Researcher: The target is the ribosome silencing factor from Acinetobacter: MQAITKKQLLELVNAEVDKLIEDDETLVISDVKQEGHIFVFYADDLLNNPERIILAQEIIEKVEPLFRGKYILID

The starting nanobody, numbered sequentially along its chain, is: QVQLQESGGGLVQAGGSLRLSCAASGSISSKSLMGWYRQAPGKQRELVAAIFNDVKITYANSVKGRFTISRDNAANTVYLQMNSLKPEDTAVYYCNVLLDLSLRREDNYWGQGTQVTVSS

Modeller: All structures and binding effects here are computed, with nothing measured in the lab.

Researcher: What happens with leucine in place of the binder's Phe52 and glycine in place of Arg105? Phe52, in CDR2, rests on target Leu47, and Arg105, in CDR3, forms a salt bridge with target Glu61.

Modeller: Predicted binding is weaker. Leucine keeps the Leu47 contact, but glycine makes no lasting contact. The smaller hydrophobic surface or a looser loop could be responsible.

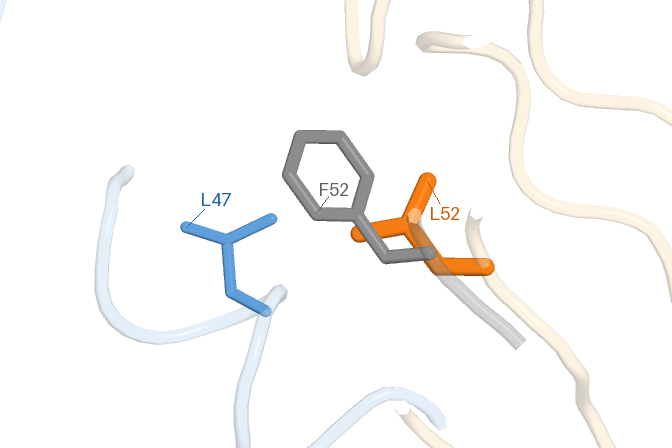
Leucine in place of Phe52 beside target Leu47, with the old side chain gray, the new one orange and target residues blue. Each close-up shows one of several predicted models, with close polar atoms joined by dashes; the discussion ignores those that don't recur across predictions.

Researcher: Take valine for Ala50, isoleucine for Leu103 and tyrosine for Arg104. Ala50 touches target Pro50. Leu103 pairs backbones with target Phe41 and contacts it, Tyr42, Ala56 and Ile60. Arg104 lies on target Val40 and pairs with Glu35.

Modeller: Predicted affinity falls sharply. Valine still meets Pro50, but isoleucine loses Tyr42, and tyrosine trades the salt bridge for contact with target Ile38. Framework Tyr37 also loses its hydrogen bond to Pro50's backbone. The lost polar links probably contribute.

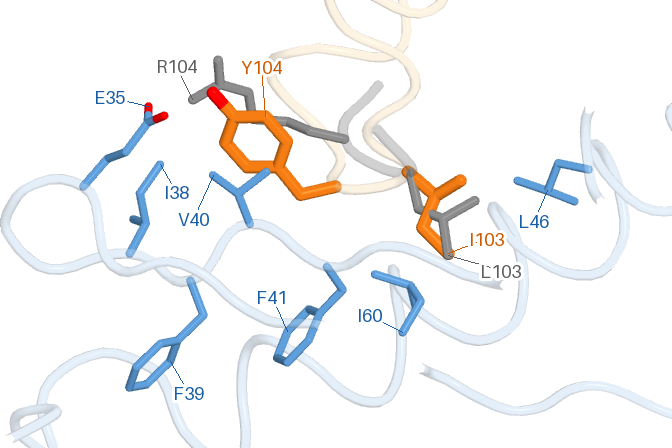
Isoleucine at 103 and tyrosine at 104, with target Glu35, Val40 and Phe41.

Researcher: And methionine in place of Leu33, with tyrosine in place of Leu103? Leu33, in CDR1, only grazes target Pro50 and Ile53.

Modeller: This is a much poorer predicted binder, although methionine reaches target Leu47 and Pro50. Tyr103 keeps the backbone bond but shifts its packing from target Phe41 toward Ala43 and Leu46, suggesting that a ring sits badly here.

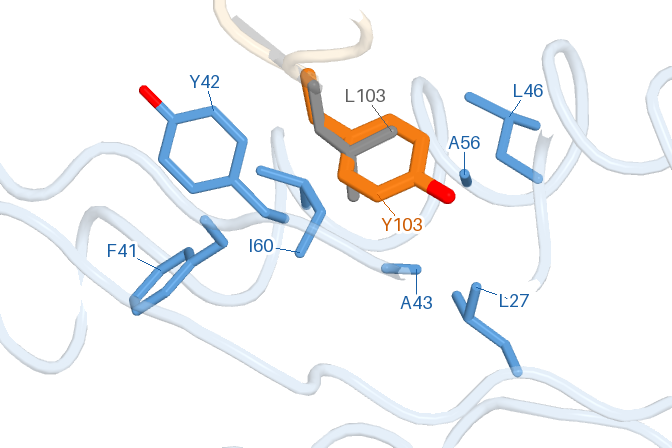
Tyrosine in place of Leu103, among target Phe41, Ala43, Leu46 and Ile60.

Researcher: What about phenylalanine at 103, plus methionine for Asp100, which just brushes target Tyr42?

Modeller: The modelled interaction gets far weaker. Met100 remains peripheral. Phe103 shifts much as tyrosine does, no longer packing against target Phe41 or Tyr42, so bulk seems a likelier problem than tyrosine's hydroxyl.

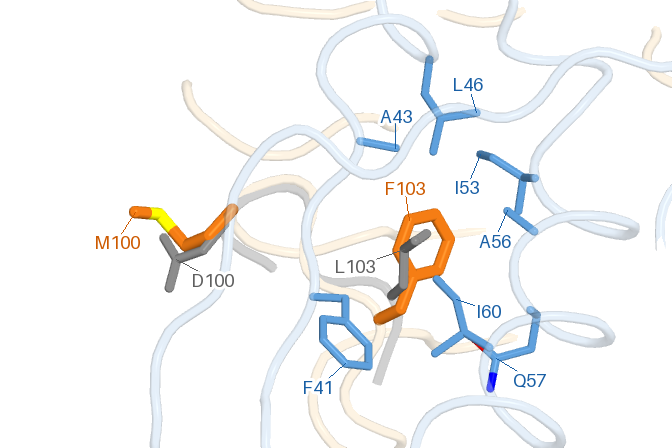
Phenylalanine at 103 and methionine at 100, with target Phe41, Ala43 and Leu46.

Researcher: Suppose lysine replaces Ala50, against target Pro50, and threonine replaces Phe52, against target Leu47.

Modeller: Predicted affinity is lower. Lysine hydrogen-bonds to that leucine's backbone, but threonine hardly reaches it, and the binder's Lys56 loses its hydrogen bond to target Asn48. The new bond apparently cannot offset these losses.

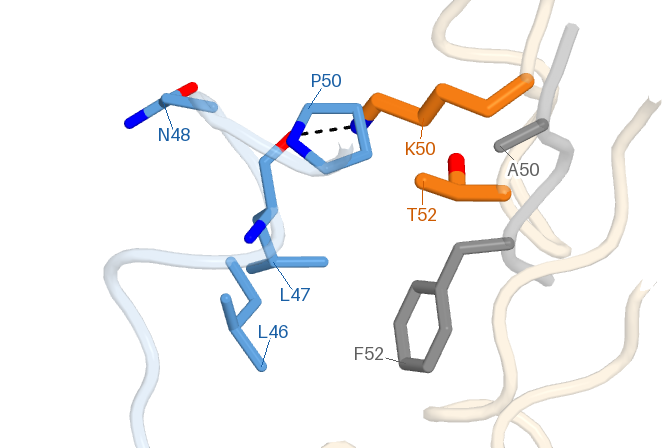
Lysine at 50 and threonine at 52, near target Leu47, Asn48 and Pro50.

Researcher: How does isoleucine for Leu103 fare with alanine for Asn108, which hydrogen-bonds to target Gln57?

Modeller: Predicted binding weakens. Alanine cannot make that bond, and isoleucine again misses target Tyr42, perhaps because it branches closer to the backbone than leucine.

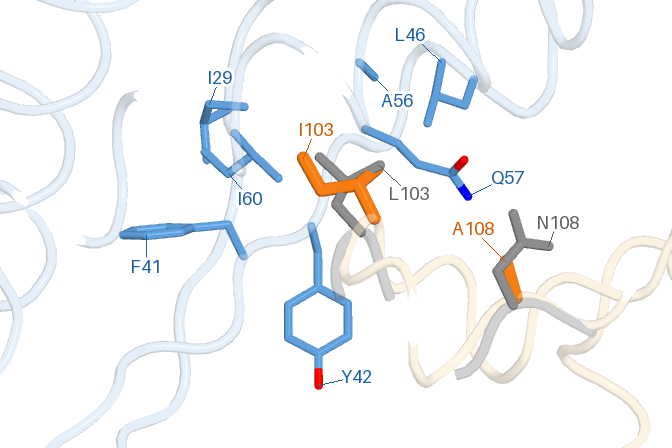
Isoleucine at 103 and alanine at 108, with target Phe41, Tyr42 and Gln57.

Researcher: Consider proline in place of Arg105, the partner of target Glu61, and tyrosine in place of Asn108, the partner of Gln57.

Modeller: Predicted affinity rises, and this becomes the parent sequence. Proline has no steady contact, but Tyr108 lies against Gln57 and hydrogen-bonds to Glu61, while framework Trp110 bonds to Gln57. Both target residues thus keep polar partners, and proline may stiffen the loop.

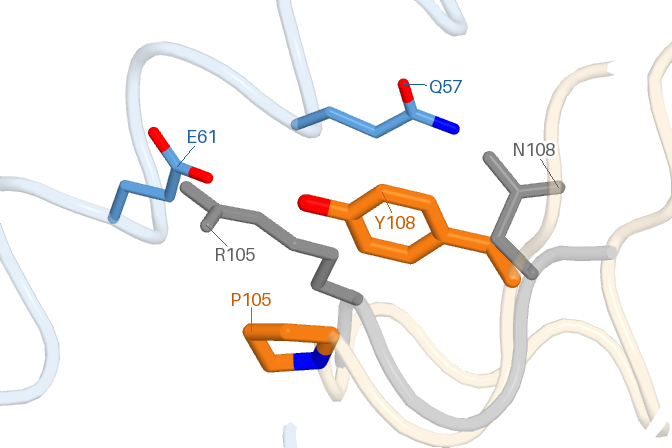
Tyrosine at 108 and proline at 105, with target Gln57 and Glu61.

Researcher: What of isoleucine for Leu33, now touching target Leu46 and Ile53, and aspartate for Glu106, which has no stable contact?

Modeller: The candidate is a better predicted binder, so both mutations carry forward. Ile33 contacts target Leu47 and Ile53, and Asp106 forms a salt bridge with target Arg68. The binder's Tyr37 and Leu98 gain hydrophobic contacts too, so snugger packing may matter alongside the charge pair.

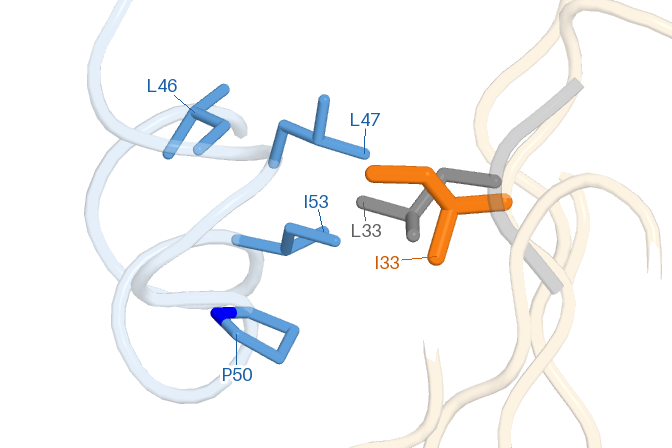
Isoleucine in place of Leu33, facing target Leu46, Leu47 and Ile53.

Researcher: Then tryptophan for Phe52, on target Leu47, and leucine for Thr58, on target Pro50?

Modeller: Predicted binding is much weaker. Tryptophan moves onto Pro50, and leucine merely skims target Glu51. Framework Tyr37, Arg45 and Leu47 all lose contacts with the target's Pro50 or Ile54, as though the larger side chains displace that face of the nanobody.

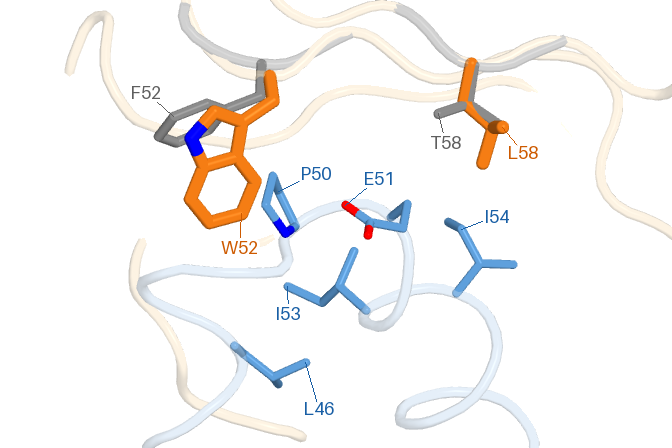
Tryptophan at 52 and leucine at 58 near target Pro50 and Glu51, with the old binder laid onto the new pose.

Researcher: Take tryptophan at 52 with lysine for Arg104 and isoleucine for Pro105. Arg104 pairs with target Glu35, and Pro105 now touches target Ile38 and Glu64.

Modeller: Predicted affinity falls. Tryptophan and lysine preserve their predecessors' contacts, while isoleucine loses proline's and only brushes target Glu61. The binder's Leu98 and Leu103 also leave target Leu46, possibly reflecting a changed loop shape.

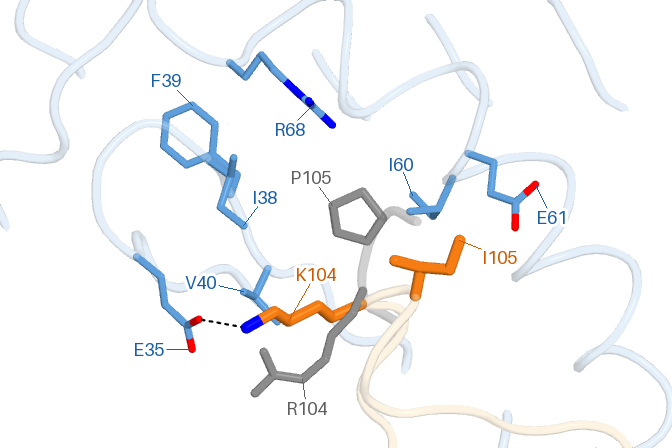
Lysine at 104 and isoleucine at 105, with target Glu35, Ile38 and Glu61.

Researcher: What about arginine for Leu99, methionine for Leu101 and arginine for Ser102? Leu99 makes no steady contact, Leu101 grazes target Phe41 and Tyr42, and Ser102 rests on Tyr42.

Modeller: The modelled interaction gets stronger, and all three join the parent sequence. Arg102 covers target Val40 and Tyr42 and gives Glu35 a second salt bridge. Met101 reaches target Leu47, while Arg99 has no regular partner. Long side chains plausibly suit this surface, though no single mutation can be credited.

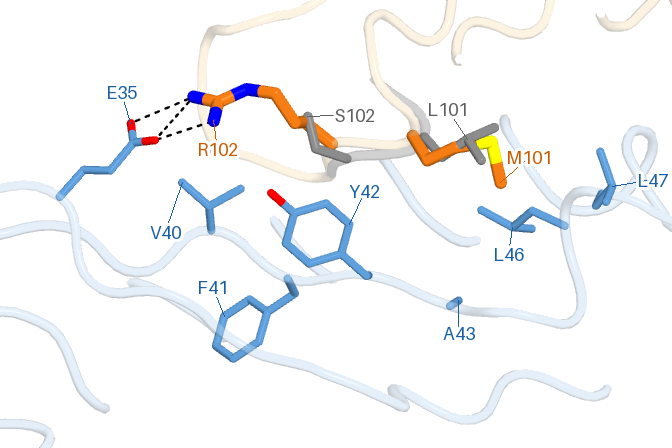
Arginine at 102 and methionine at 101, with target Glu35, Val40, Tyr42 and Leu47.

Researcher: Suppose methionine replaces Phe52, tryptophan replaces that Arg102, and tyrosine replaces Leu103, currently among target Phe41, Leu46, Ala56 and Ile60.

Modeller: Predicted affinity is far lower. Methionine holds target Leu47, and tryptophan spreads widely, reaching target Asp31 through Lys33, but its extra contact comes without a salt bridge. The binder's Arg104 ends up near the similarly charged Lys33, and Tyr103 again stops packing against Phe41. Each could carry a cost.

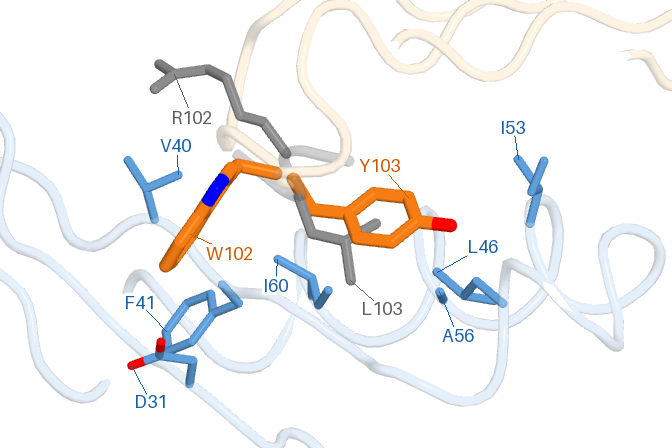
Tyrosine at 103 and tryptophan at 102, with target Asp31, Val40, Phe41 and Ile60.

Researcher: And proline for Ile33, which touches target Leu47 and Ile53, with aspartate for Thr58, which touches target Pro50?

Modeller: Predicted binding weakens greatly. Proline loses both hydrophobic contacts. Aspartate stays on Pro50 but brings negative charge close to target Glu51, where it is probably repelled.

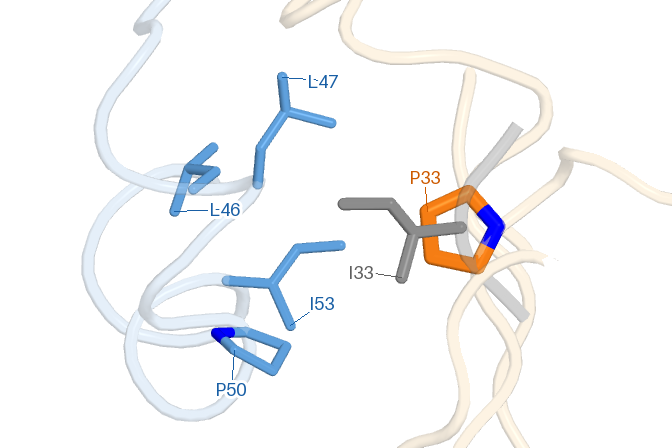
Proline in place of Ile33, near target Leu47 and Ile53.

Researcher: How about glutamate for Asp100, at the edge of target Tyr42, and methionine for Pro105, now against target Ile60 and Glu64?

Modeller: That makes a poorer predicted binder. Glutamate stays marginal, and methionine exchanges proline's contacts for target Glu61. Proline's compact, rigid ring may fit this spot better.

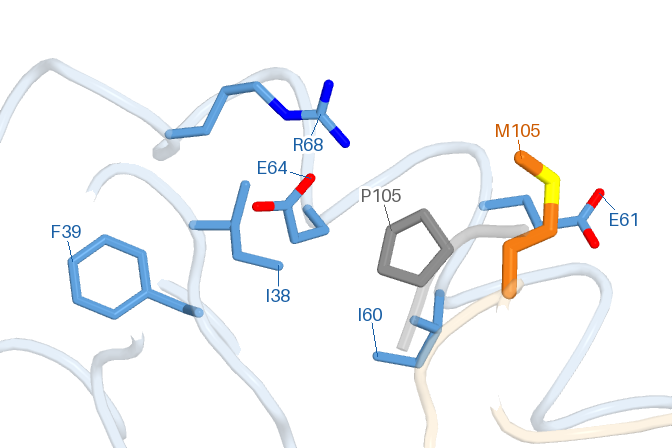
Methionine in place of Pro105, with target Ile60, Glu61 and Glu64.

Researcher: What if asparagine replaces Pro105, and isoleucine replaces Arg102, one partner of target Glu35?

Modeller: Predicted affinity is lower, even though asparagine hydrogen-bonds to target Glu64. Isoleucine retains target Val40 and Tyr42 without the salt bridge, and the binder's Tyr108 comes away from target Gln57. Those losses likely outweigh the new bonding.

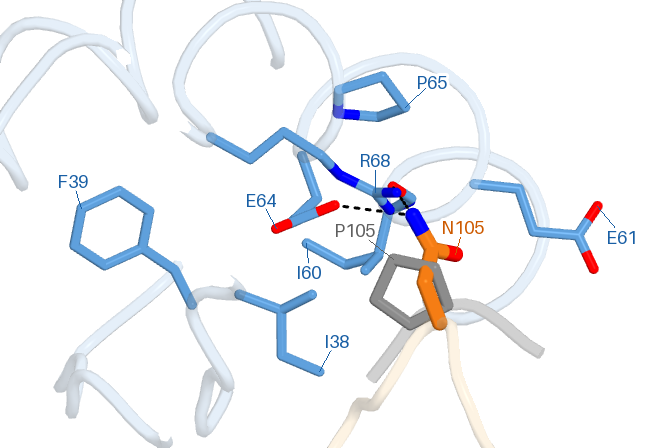
Asparagine in place of Pro105, beside target Glu61 and Glu64.

Researcher: Consider aspartate for Phe52, asparagine for Met101 and tyrosine for Asp106. Phe52 and Met101 both touch target Leu47. Asp106 now makes a backbone hydrogen bond with target Glu61, despite their like charges.

Modeller: The modelled interaction gets much weaker. Aspartate puts a charge against Leu47 and asparagine withdraws from it, probably leaving that hydrophobic side chain poorly covered. Tyrosine removes the like-charge pairing with Glu61 but loses the hydrogen bond.

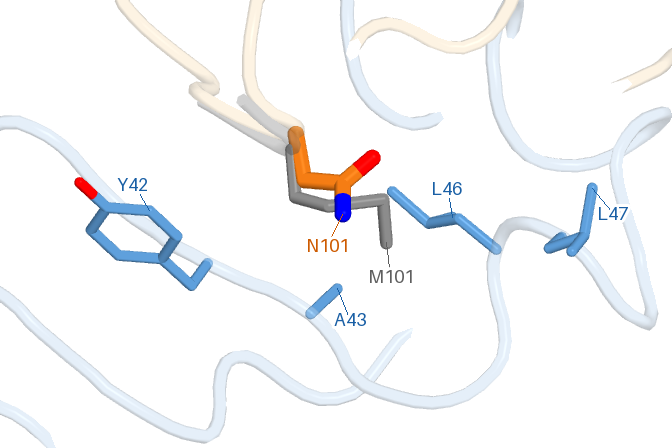
Asparagine in place of Met101, with target Tyr42 and Leu47.

Researcher: And tyrosine for Leu98, on target Ile53, with aspartate for Arg104, which contacts target Ile38, Val40 and Glu35?

Modeller: Predicted affinity drops steeply. Tyrosine adds target Leu46, but aspartate loses arginine's packing and faces Glu35 with the same charge, a likely penalty. The binder's Tyr108 and Trp110 also lose their hydrogen bonds to target Gln57.

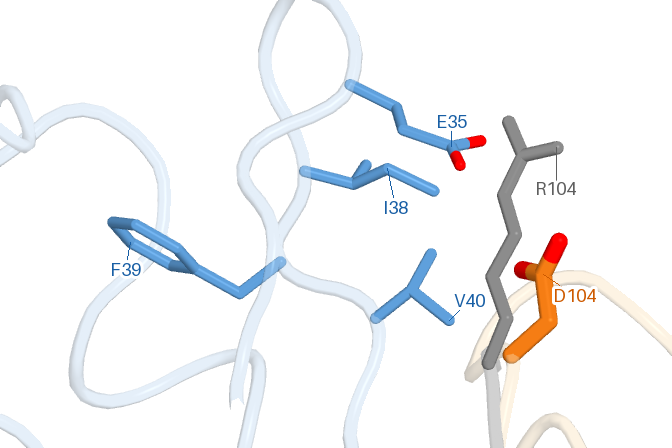
Aspartate in place of Arg104, near target Glu35, Ile38 and Val40.

Researcher: Which sequence is best overall?

Modeller: The parent sequence carrying Ile33, Arg99, Met101, Arg102, Pro105, Asp106 and Tyr108. Its modelled interface is confident, and its predicted binding is far stronger than the start's: QVQLQESGGGLVQAGGSLRLSCAASGSISSKSIMGWYRQAPGKQRELVAAIFNDVKITYANSVKGRFTISRDNAANTVYLQMNSLKPEDTAVYYCNVLRDMRLRPDDYYWGQGTQVTVSS

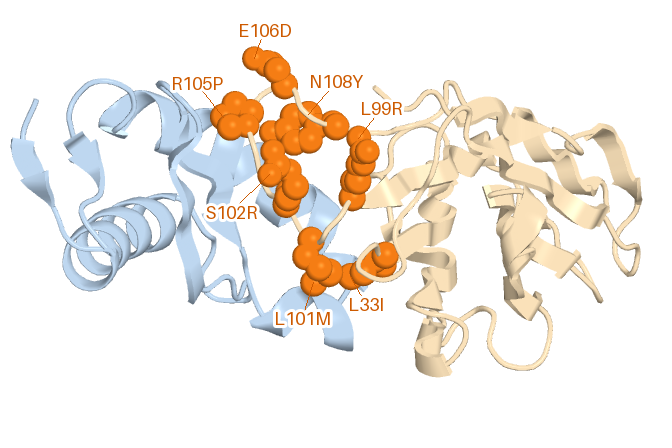
The final complex, with the target pale blue, the binder pale orange and side chains that differ from the start as orange spheres.

Researcher: So what does this target want from a binder?

Modeller: The predictions favor leucine at 103, pairing backbones with target Phe41 and fitting among it, Leu46, Ala56 and Ile60. Flanking arginines at 102 and 104 lie over target Val40 and pair with Glu35. Proline suits 105, and Tyr108 and Trp110 supply packing and hydrogen bonds at target Gln57.

They also favor hydrophobic cover for target Leu47 and Ile53, from Ile33, Phe52, Leu98 and Met101. Small residues at 50 and 58 sit against target Pro50, with Tyr37 bonded to its backbone and Lys56 to target Asn48.

Since mutations come in groups, individual effects remain inferences. With that caveat, the predictions argue against rings or isoleucine at 103, replacing Phe52 or Pro105, losing the positive charge at 102 or 104, and placing acidic side chains beside target Glu35 or Glu51.